The target is 4-oxalocrotonate tautomerase from Micrococcaceae. The site considered here combines a helical surface with neighbouring strands and loops, and the binder is a helical minibinder of 81 residues.

Target sequence: MQTTIDLPIVVTATDRASMERQLDEAVGAALTHAMREGRQGILVTQHDHASFTVDLSDAVPFGLTRELKER

Starting binder: SKLSKEELIEIGRKIAEEILKEVEKEEGGSDETYLVLWVLKKDIENAQSKEELEETLRRLKKVAPSSFRKDIIELIKEVAQ

Co-folded model of the target and the binder:
């Protein structure tokens, strides 16, 4: 069953306040998914200075959030 | 005995929050460094066990400004008890 928010969530922001607000919302949504399944952690990938994705990942232990910088 | 998991999490969250404020204010805040610290704060908030909390605090210690390392080390000791 999918919740009201689809993963991955794409975040595009150019100022820190907007970035934090959007990432906080995205991580909160991802956490809801993660807690339902109990299997995956949360991966925040930074693609560039203003672009991120938030998703569940088997590479991240359940209960943890990790960041990945592409380049 | 000692502090509960929830109390230890709150102490860690406050330390991480102060680190974020300091990094943003003093250094002009590298977006990369800020993101790492922000993610660590989220891990502290969401820790499900003292073991997870300890692991996260050790990662925080590695990236935090040196002025915060004593506070982090002391919290790690409390969590490990």

All structures and binding changes here come from computation, and none has been observed experimentally. Every substitution is in the binder, and each mutant is compared with the parent sequence, the best design up to that point.

## Mutant 1

What happens when L35V and V36L exchange neighbouring side chains in helix 2?

Result: Predicted affinity is lower. In the parent sequence, L35 rests against target Q46 and F52, and V36 against target E67. Side-chain size may matter here despite the unchanged composition, but the mutant's placement is too uncertain to say.

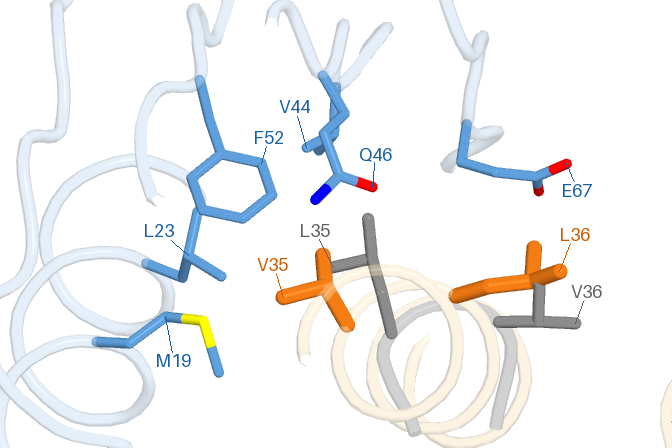
L35V and V36L near target Q46, F52 and E67, with old side chains gray, new ones orange and target residues blue. The close-ups each come from a single predicted structure, whose polar contacts are dashed; some don't hold up in repeat predictions, and the text doesn't count them.

## Mutant 2

How does the binder respond to D43E in helix 2 with E55V in helix 3?

Result: Predicted binding is reduced. Both original acids form salt bridges with target R66, and D43 also hydrogen-bonds to target T65. One acid is lengthened and the other removed, but without a reliable model of the complex, the cause remains open.

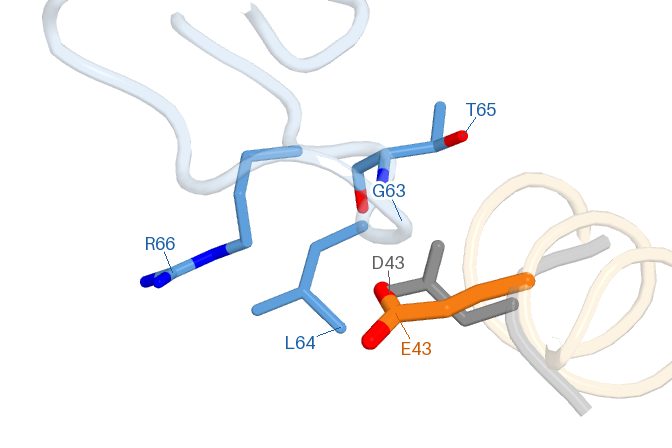
D43E beside target L64, T65 and R66.

## Mutant 3

What does D43N do on its own?

Result: Predicted affinity is much higher. N43 still touches target T65 and hydrogen-bonds to its backbone, while giving up the other T65 hydrogen bond, the L64 contact and the R66 salt bridge. Why would fewer contacts help? Plausibly, a neutral amide costs less than a carboxylate to remove from water, and it can donate a hydrogen bond to the strand. D43N is carried forward.

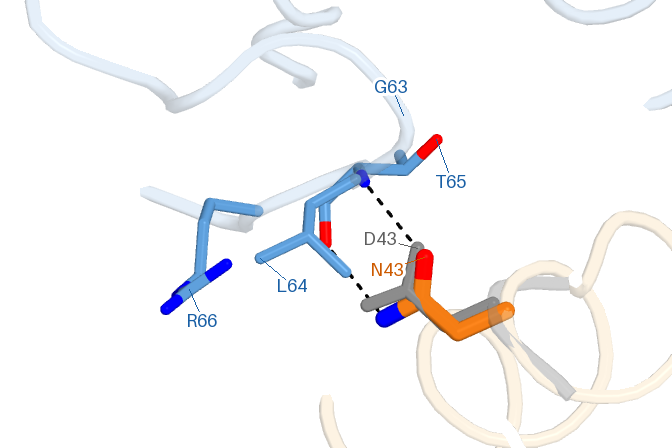
D43N beside target G63, L64, T65 and R66.

## Mutant 4

What follows from E24N in helix 1 together with Y34W in helix 2?

Result: The modelled interface improves. N24 hydrogen-bonds to target R16 in place of a salt bridge. W34 lacks tyrosine's hydrogen bond to target E20, but covers target M19 and L23 as well as R16 and E20, which may bury more nonpolar surface. Binder W38 also gains a hydrogen bond to target D24. Both substitutions are kept, their separate effects unresolved by this comparison.

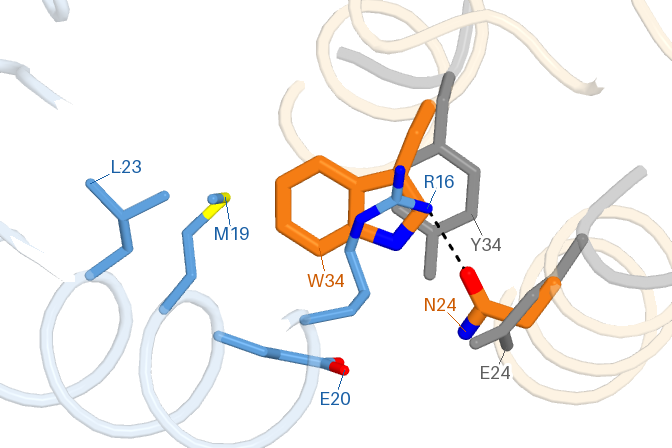
Y34W and E24N with target R16, M19, E20 and L23.

## Mutant 5

What about Q48L, in the loop after helix 2, with E52M in helix 3?

Result: This mutant is expected to be a stronger binder. Q48 only grazes target M35, and E52 has no consistent partner. Now L48 lies against target M35, F62 and G63, while M52 meets target G63 and L64. The pair appears to extend the interface over a hydrophobic patch, and both join the parent sequence.

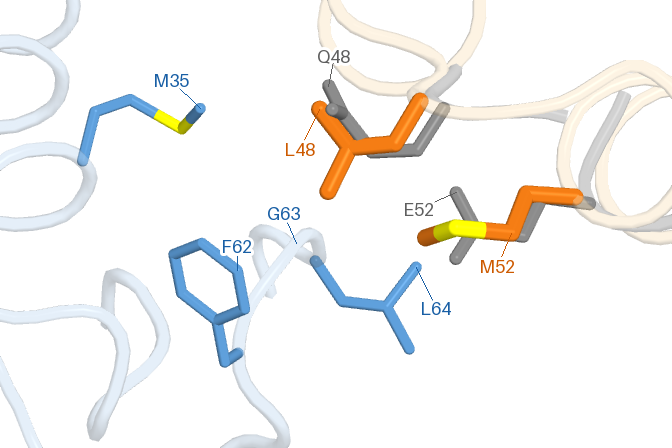
Q48L and E52M with target M35, F62, G63 and L64.

## Mutant 6

What if W34Y restores the original tyrosine?

Result: Predicted affinity is lower. Y34 regains the hydrogen bond to target E20 but no longer packs against E20 or L23. The hydrogen bonds from binder N24 and W38 also disappear. This single substitution supports tryptophan's contribution, suggesting that broad coverage matters more here than tyrosine's hydroxyl. W34 stays.

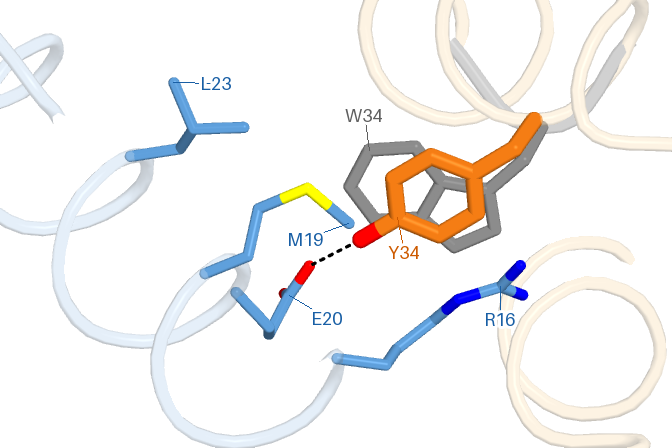
W34Y with target R16, M19, E20 and L23.

## Mutant 7

How does D31N, in helix 2, compare?

Result: Predicted binding is essentially unchanged. The salt bridge with target R16 becomes a hydrogen bond, and N31 also touches target M19 and hydrogen-bonds to the backbone of target H49. These contacts may offset the lost charge pairing. The parent sequence retains D31.

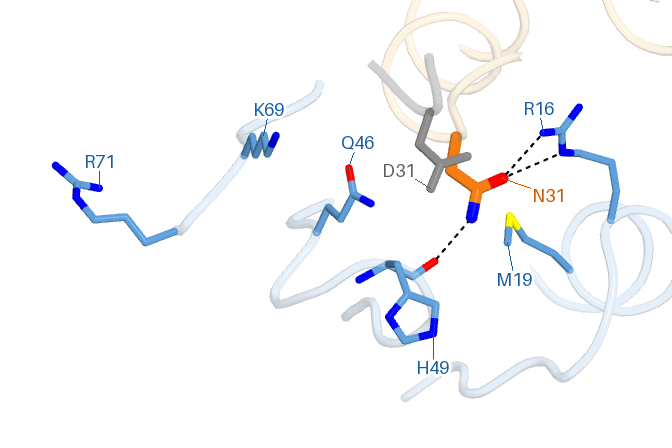
D31N near target R16, M19 and H49.

## Mutant 8

What comes of combining G29V, in the loop before helix 2, with W38F?

Result: The modelled interface deteriorates. F38 touches the same target residues as tryptophan, E20, L23, D24 and V27, but has no ring NH to donate to D24. V29 adds a backbone hydrogen bond to target R16, while binder N24 loses its bond there. Either the smaller ring or the loss of glycine's flexibility could be responsible.

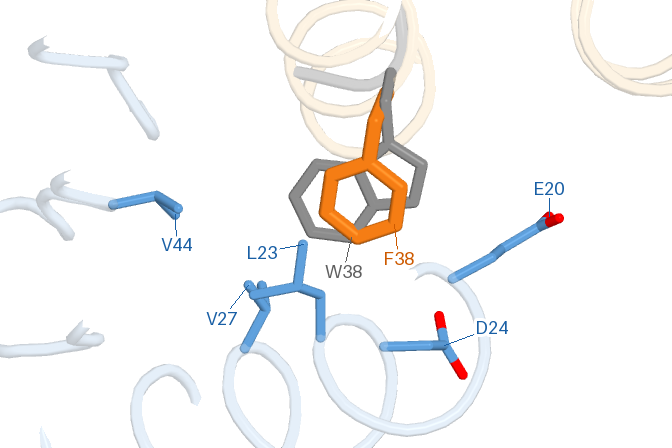
W38F with target E20, L23, D24 and V27.

## Mutant 9

What is the effect of E32H in helix 2 with R59V in helix 3?

Result: Predicted binding is greatly reduced. H32 still touches target K69 but loses the salt bridge. V59 removes a positive charge near target R66, seemingly a benefit, yet makes no lasting contact. Binder W38 loses contacts while distant binder residues gain them, suggesting a shifted pose that cannot be assigned to either substitution.

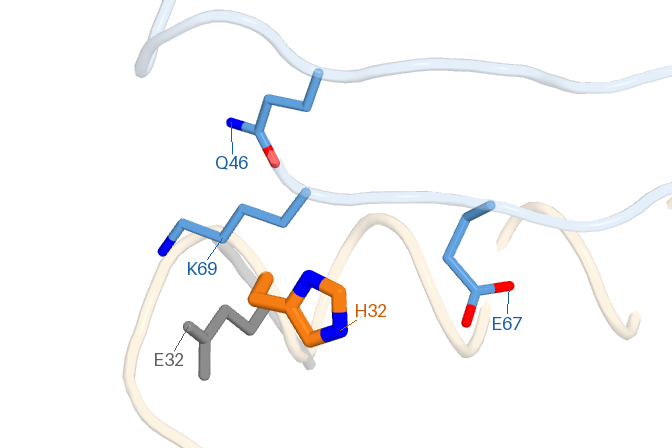
E32H near target Q46, E67 and K69.

## Mutant 10

How do W38H and N46S, both in helix 2, fare?

Result: A weaker binder is expected. H38 keeps contact with target E20, L23 and D24, but loses V27 and the D24 hydrogen bond. Position 46 only brushes target L31 before and after. The smaller, more polar ring at 38 is the likelier cause, though it is not tested alone.

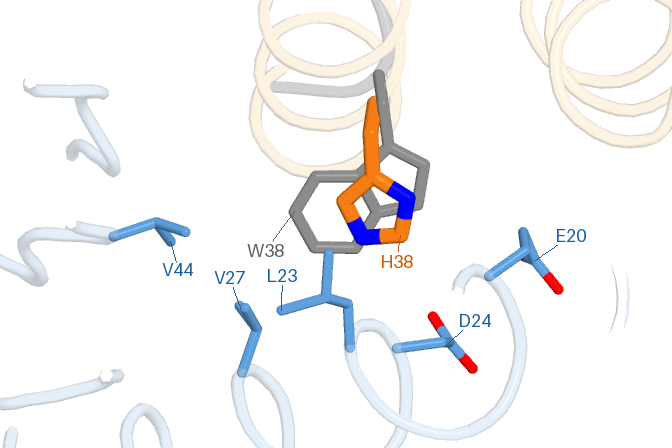
W38H with target E20, L23, D24 and V27.

## Mutant 11

What happens when W34Y is paired with V39L in helix 2?

Result: Predicted affinity is far lower. Y34 again misses target L23. L39 meets target V44 and E67 instead of valine's partners, T65 and R66, and binder W38 loses its hold on target V27. Since W34Y alone costs less, the longer leucine probably adds to the penalty by disturbing the helix's fit.

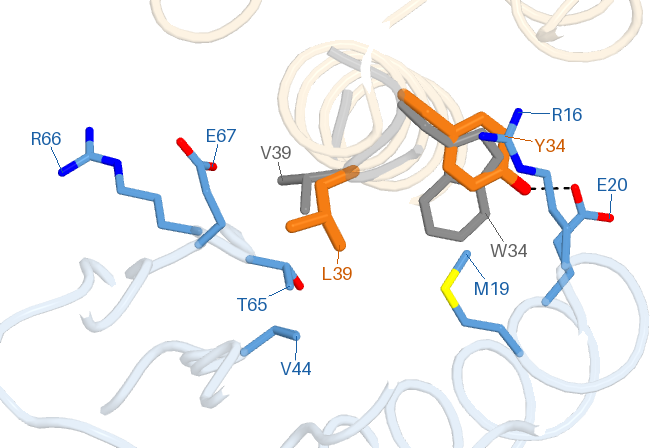
W34Y and V39L with target R16, M19, E20, V44, T65, R66 and E67.

## Mutant 12

What do K42N in helix 2 and L48I in the following loop change?

Result: Predicted binding is reduced. N42 trades a salt bridge with target D24 and contact with V27 for a hydrogen bond to target T65. I48 has no persistent contact, whereas leucine reaches target M35, F62 and G63. Either loss could matter, and isoleucine's different branching suggests that hydrophobicity alone is insufficient at 48.

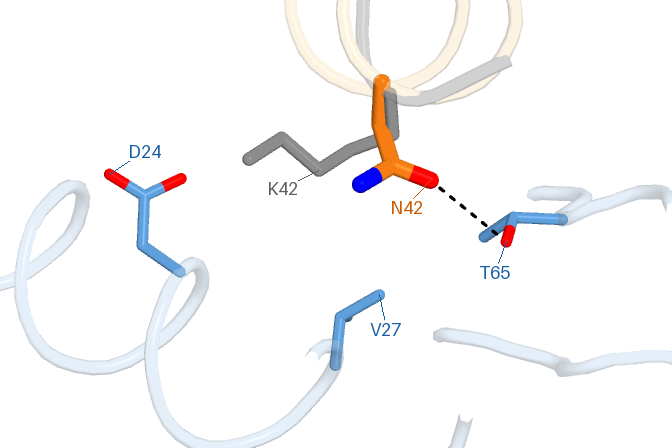
K42N with target D24, V27 and T65.

## Mutant 13

Where do E32W and L35N lead?

Result: The modelled interface deteriorates. W32 spreads over target Q46, E67, L68 and K69, but cannot form the K69 salt bridge. N35 hydrogen-bonds to target Q46 and keeps F52, while losing leucine's contact with E67. The lost charge pair, or a polar amide beside an aromatic ring, may outweigh the added contacts.

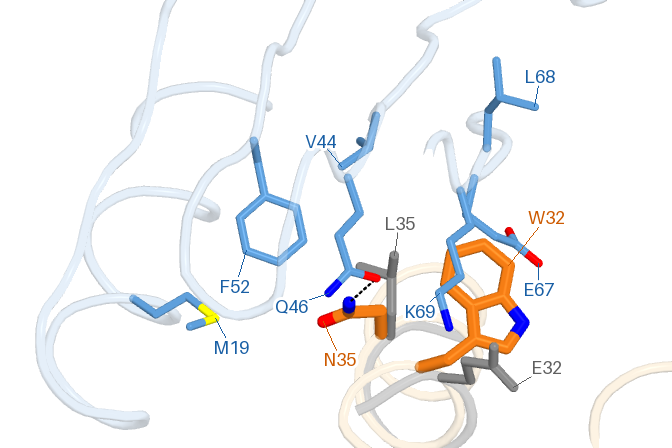
L35N and E32W with target Q46, F52, E67, L68 and K69.

## Mutant 14

How does the interface respond to V36I with N43R?

Result: This mutant is expected to be a much weaker binder. R43 still touches target T65, but loses the backbone hydrogen bond and brings a positive charge near target R66. I36 only skims target E67, which valine packs against. Repulsion and the missing bond are plausible causes, although V36I may contribute.

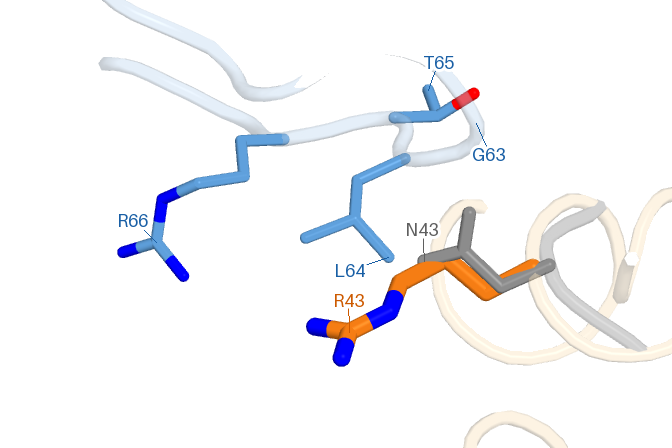
N43R beside target L64, T65 and R66.

## Mutant 15

What if D31N is combined with W38R?

Result: Predicted affinity falls sharply. R38 forms a salt bridge with target D24 but gives up tryptophan's packing across E20, L23, D24 and V27. N31 now makes only glancing contacts. Because D31N alone changes little, W38R probably accounts for most of the loss: a charge pair seems a poor replacement for the large ring.

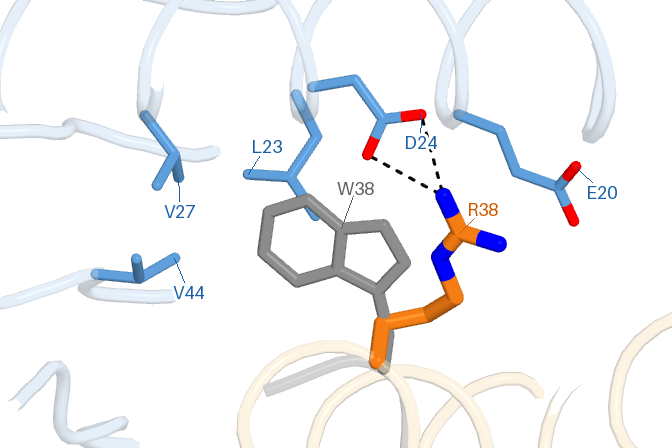
W38R with target E20, L23, D24 and V27.

## Mutant 16

What follows from L20N in helix 1 with L35I?

Result: Predicted affinity is lower. Binder position 20 goes from no regular contact to a faint one with target E20. I35 retains target F52 but loses E67. Leucine's shape may fit better, or asparagine may destabilize helix 1.

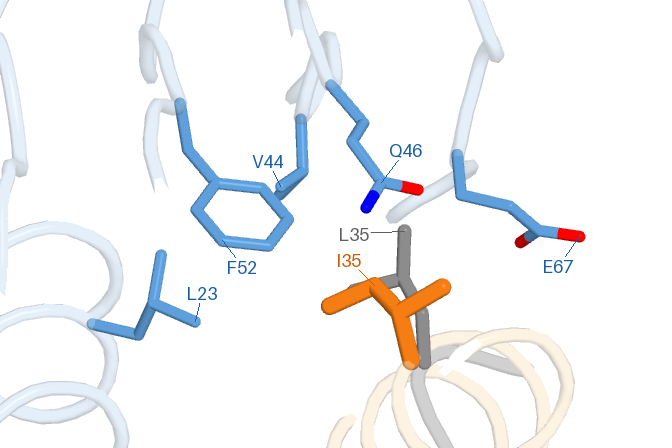
L35I near target Q46, F52 and E67.

## Mutant 17

What does S67Q, in helix 4, do?

Result: Predicted binding is reduced. Neither side chain makes steady contact with the target, so direct contacts do not explain this. The hydrogen bonds from binder N24 and W38 vanish here, as in many other mutants, which cautions against treating their loss as a specific cause.

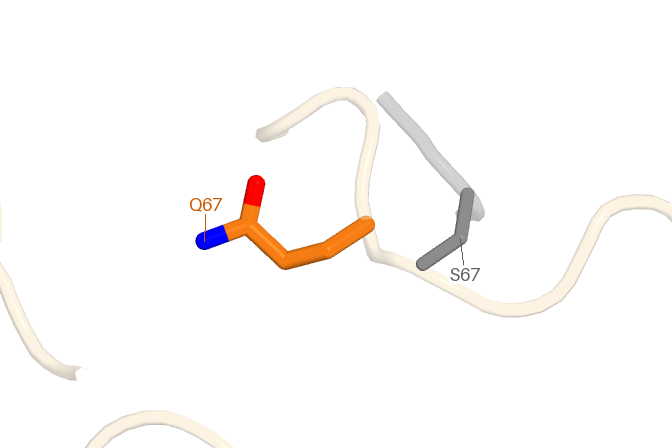
S67Q, with the old binder laid onto the new pose and no target residue close enough to draw.

## Mutant 18

How do L20Y and E32M fare together?

Result: A weaker binder is predicted. Y20 gains packing and a hydrogen bond with target E20. M32 touches target K69 without a salt bridge, and binder D31 loses its own with target R16. Every replacement of E32 removes the K69 charge pair and fares worse, but each has a companion substitution, so the evidence is only suggestive.

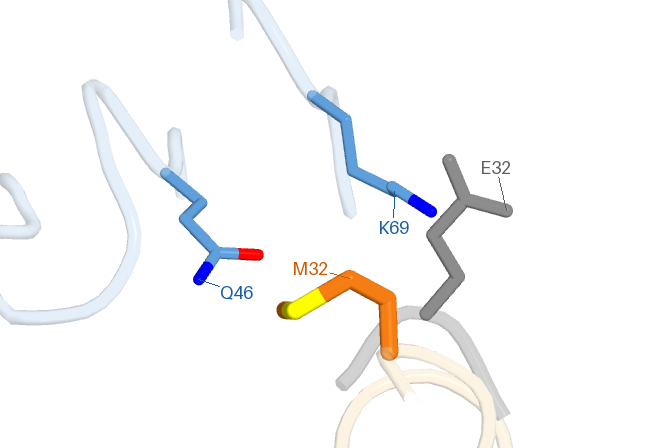
E32M near target Q46 and K69.

## What the target wants

The best design is mutant 5, carrying E24N, Y34W, D43N, Q48L and E52M. Its complex is modelled with confidence, and its predicted affinity is much higher than that of the starting binder.

Final binder: SKLSKEELIEIGRKIAEEILKEVNKEEGGSDETWLVLWVLKKNIENALSKEMLEETLRRLKKVAPSSFRKDIIELIKEVAQ

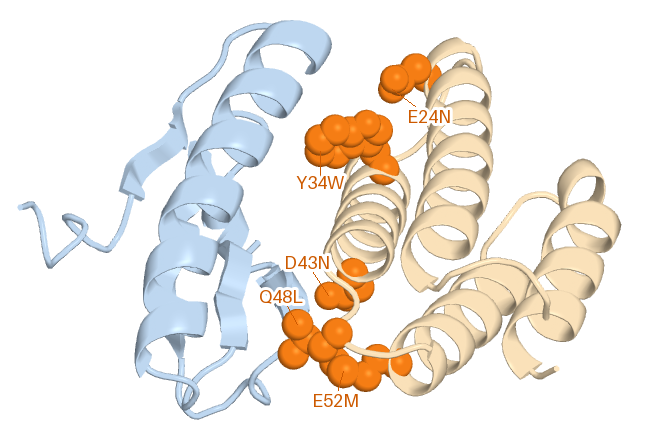
The final complex, with the target pale blue, the binder pale orange and side chains that differ from the start as orange spheres.

The predictions favor an interface built on binder helix 2. The clearest preferences are a small neutral amide, N43, against the backbone of target T65, and large aromatic rings, W34 and W38, across the target helix from R16 to V27. Binder L35, V36 and V39 supply compact hydrophobic contacts with the target's strands, while L48 and M52, supported as a pair, cover the patch around target M35 and F62 to L64.

Around these, the favored design pairs binder E32 with target K69, binder K41 with target E20, and binder K42 with target D24. Target R16 meets binder N24 and D31, with asparagine serving about equally at 31.

The predictions argue against a charge at binder position 43, smaller or charged replacements for the tryptophans, and reshaping the aliphatic side chains, though much of that evidence comes from paired substitutions. They favor a well-fitting side chain over one that merely adds a hydrogen bond or salt bridge.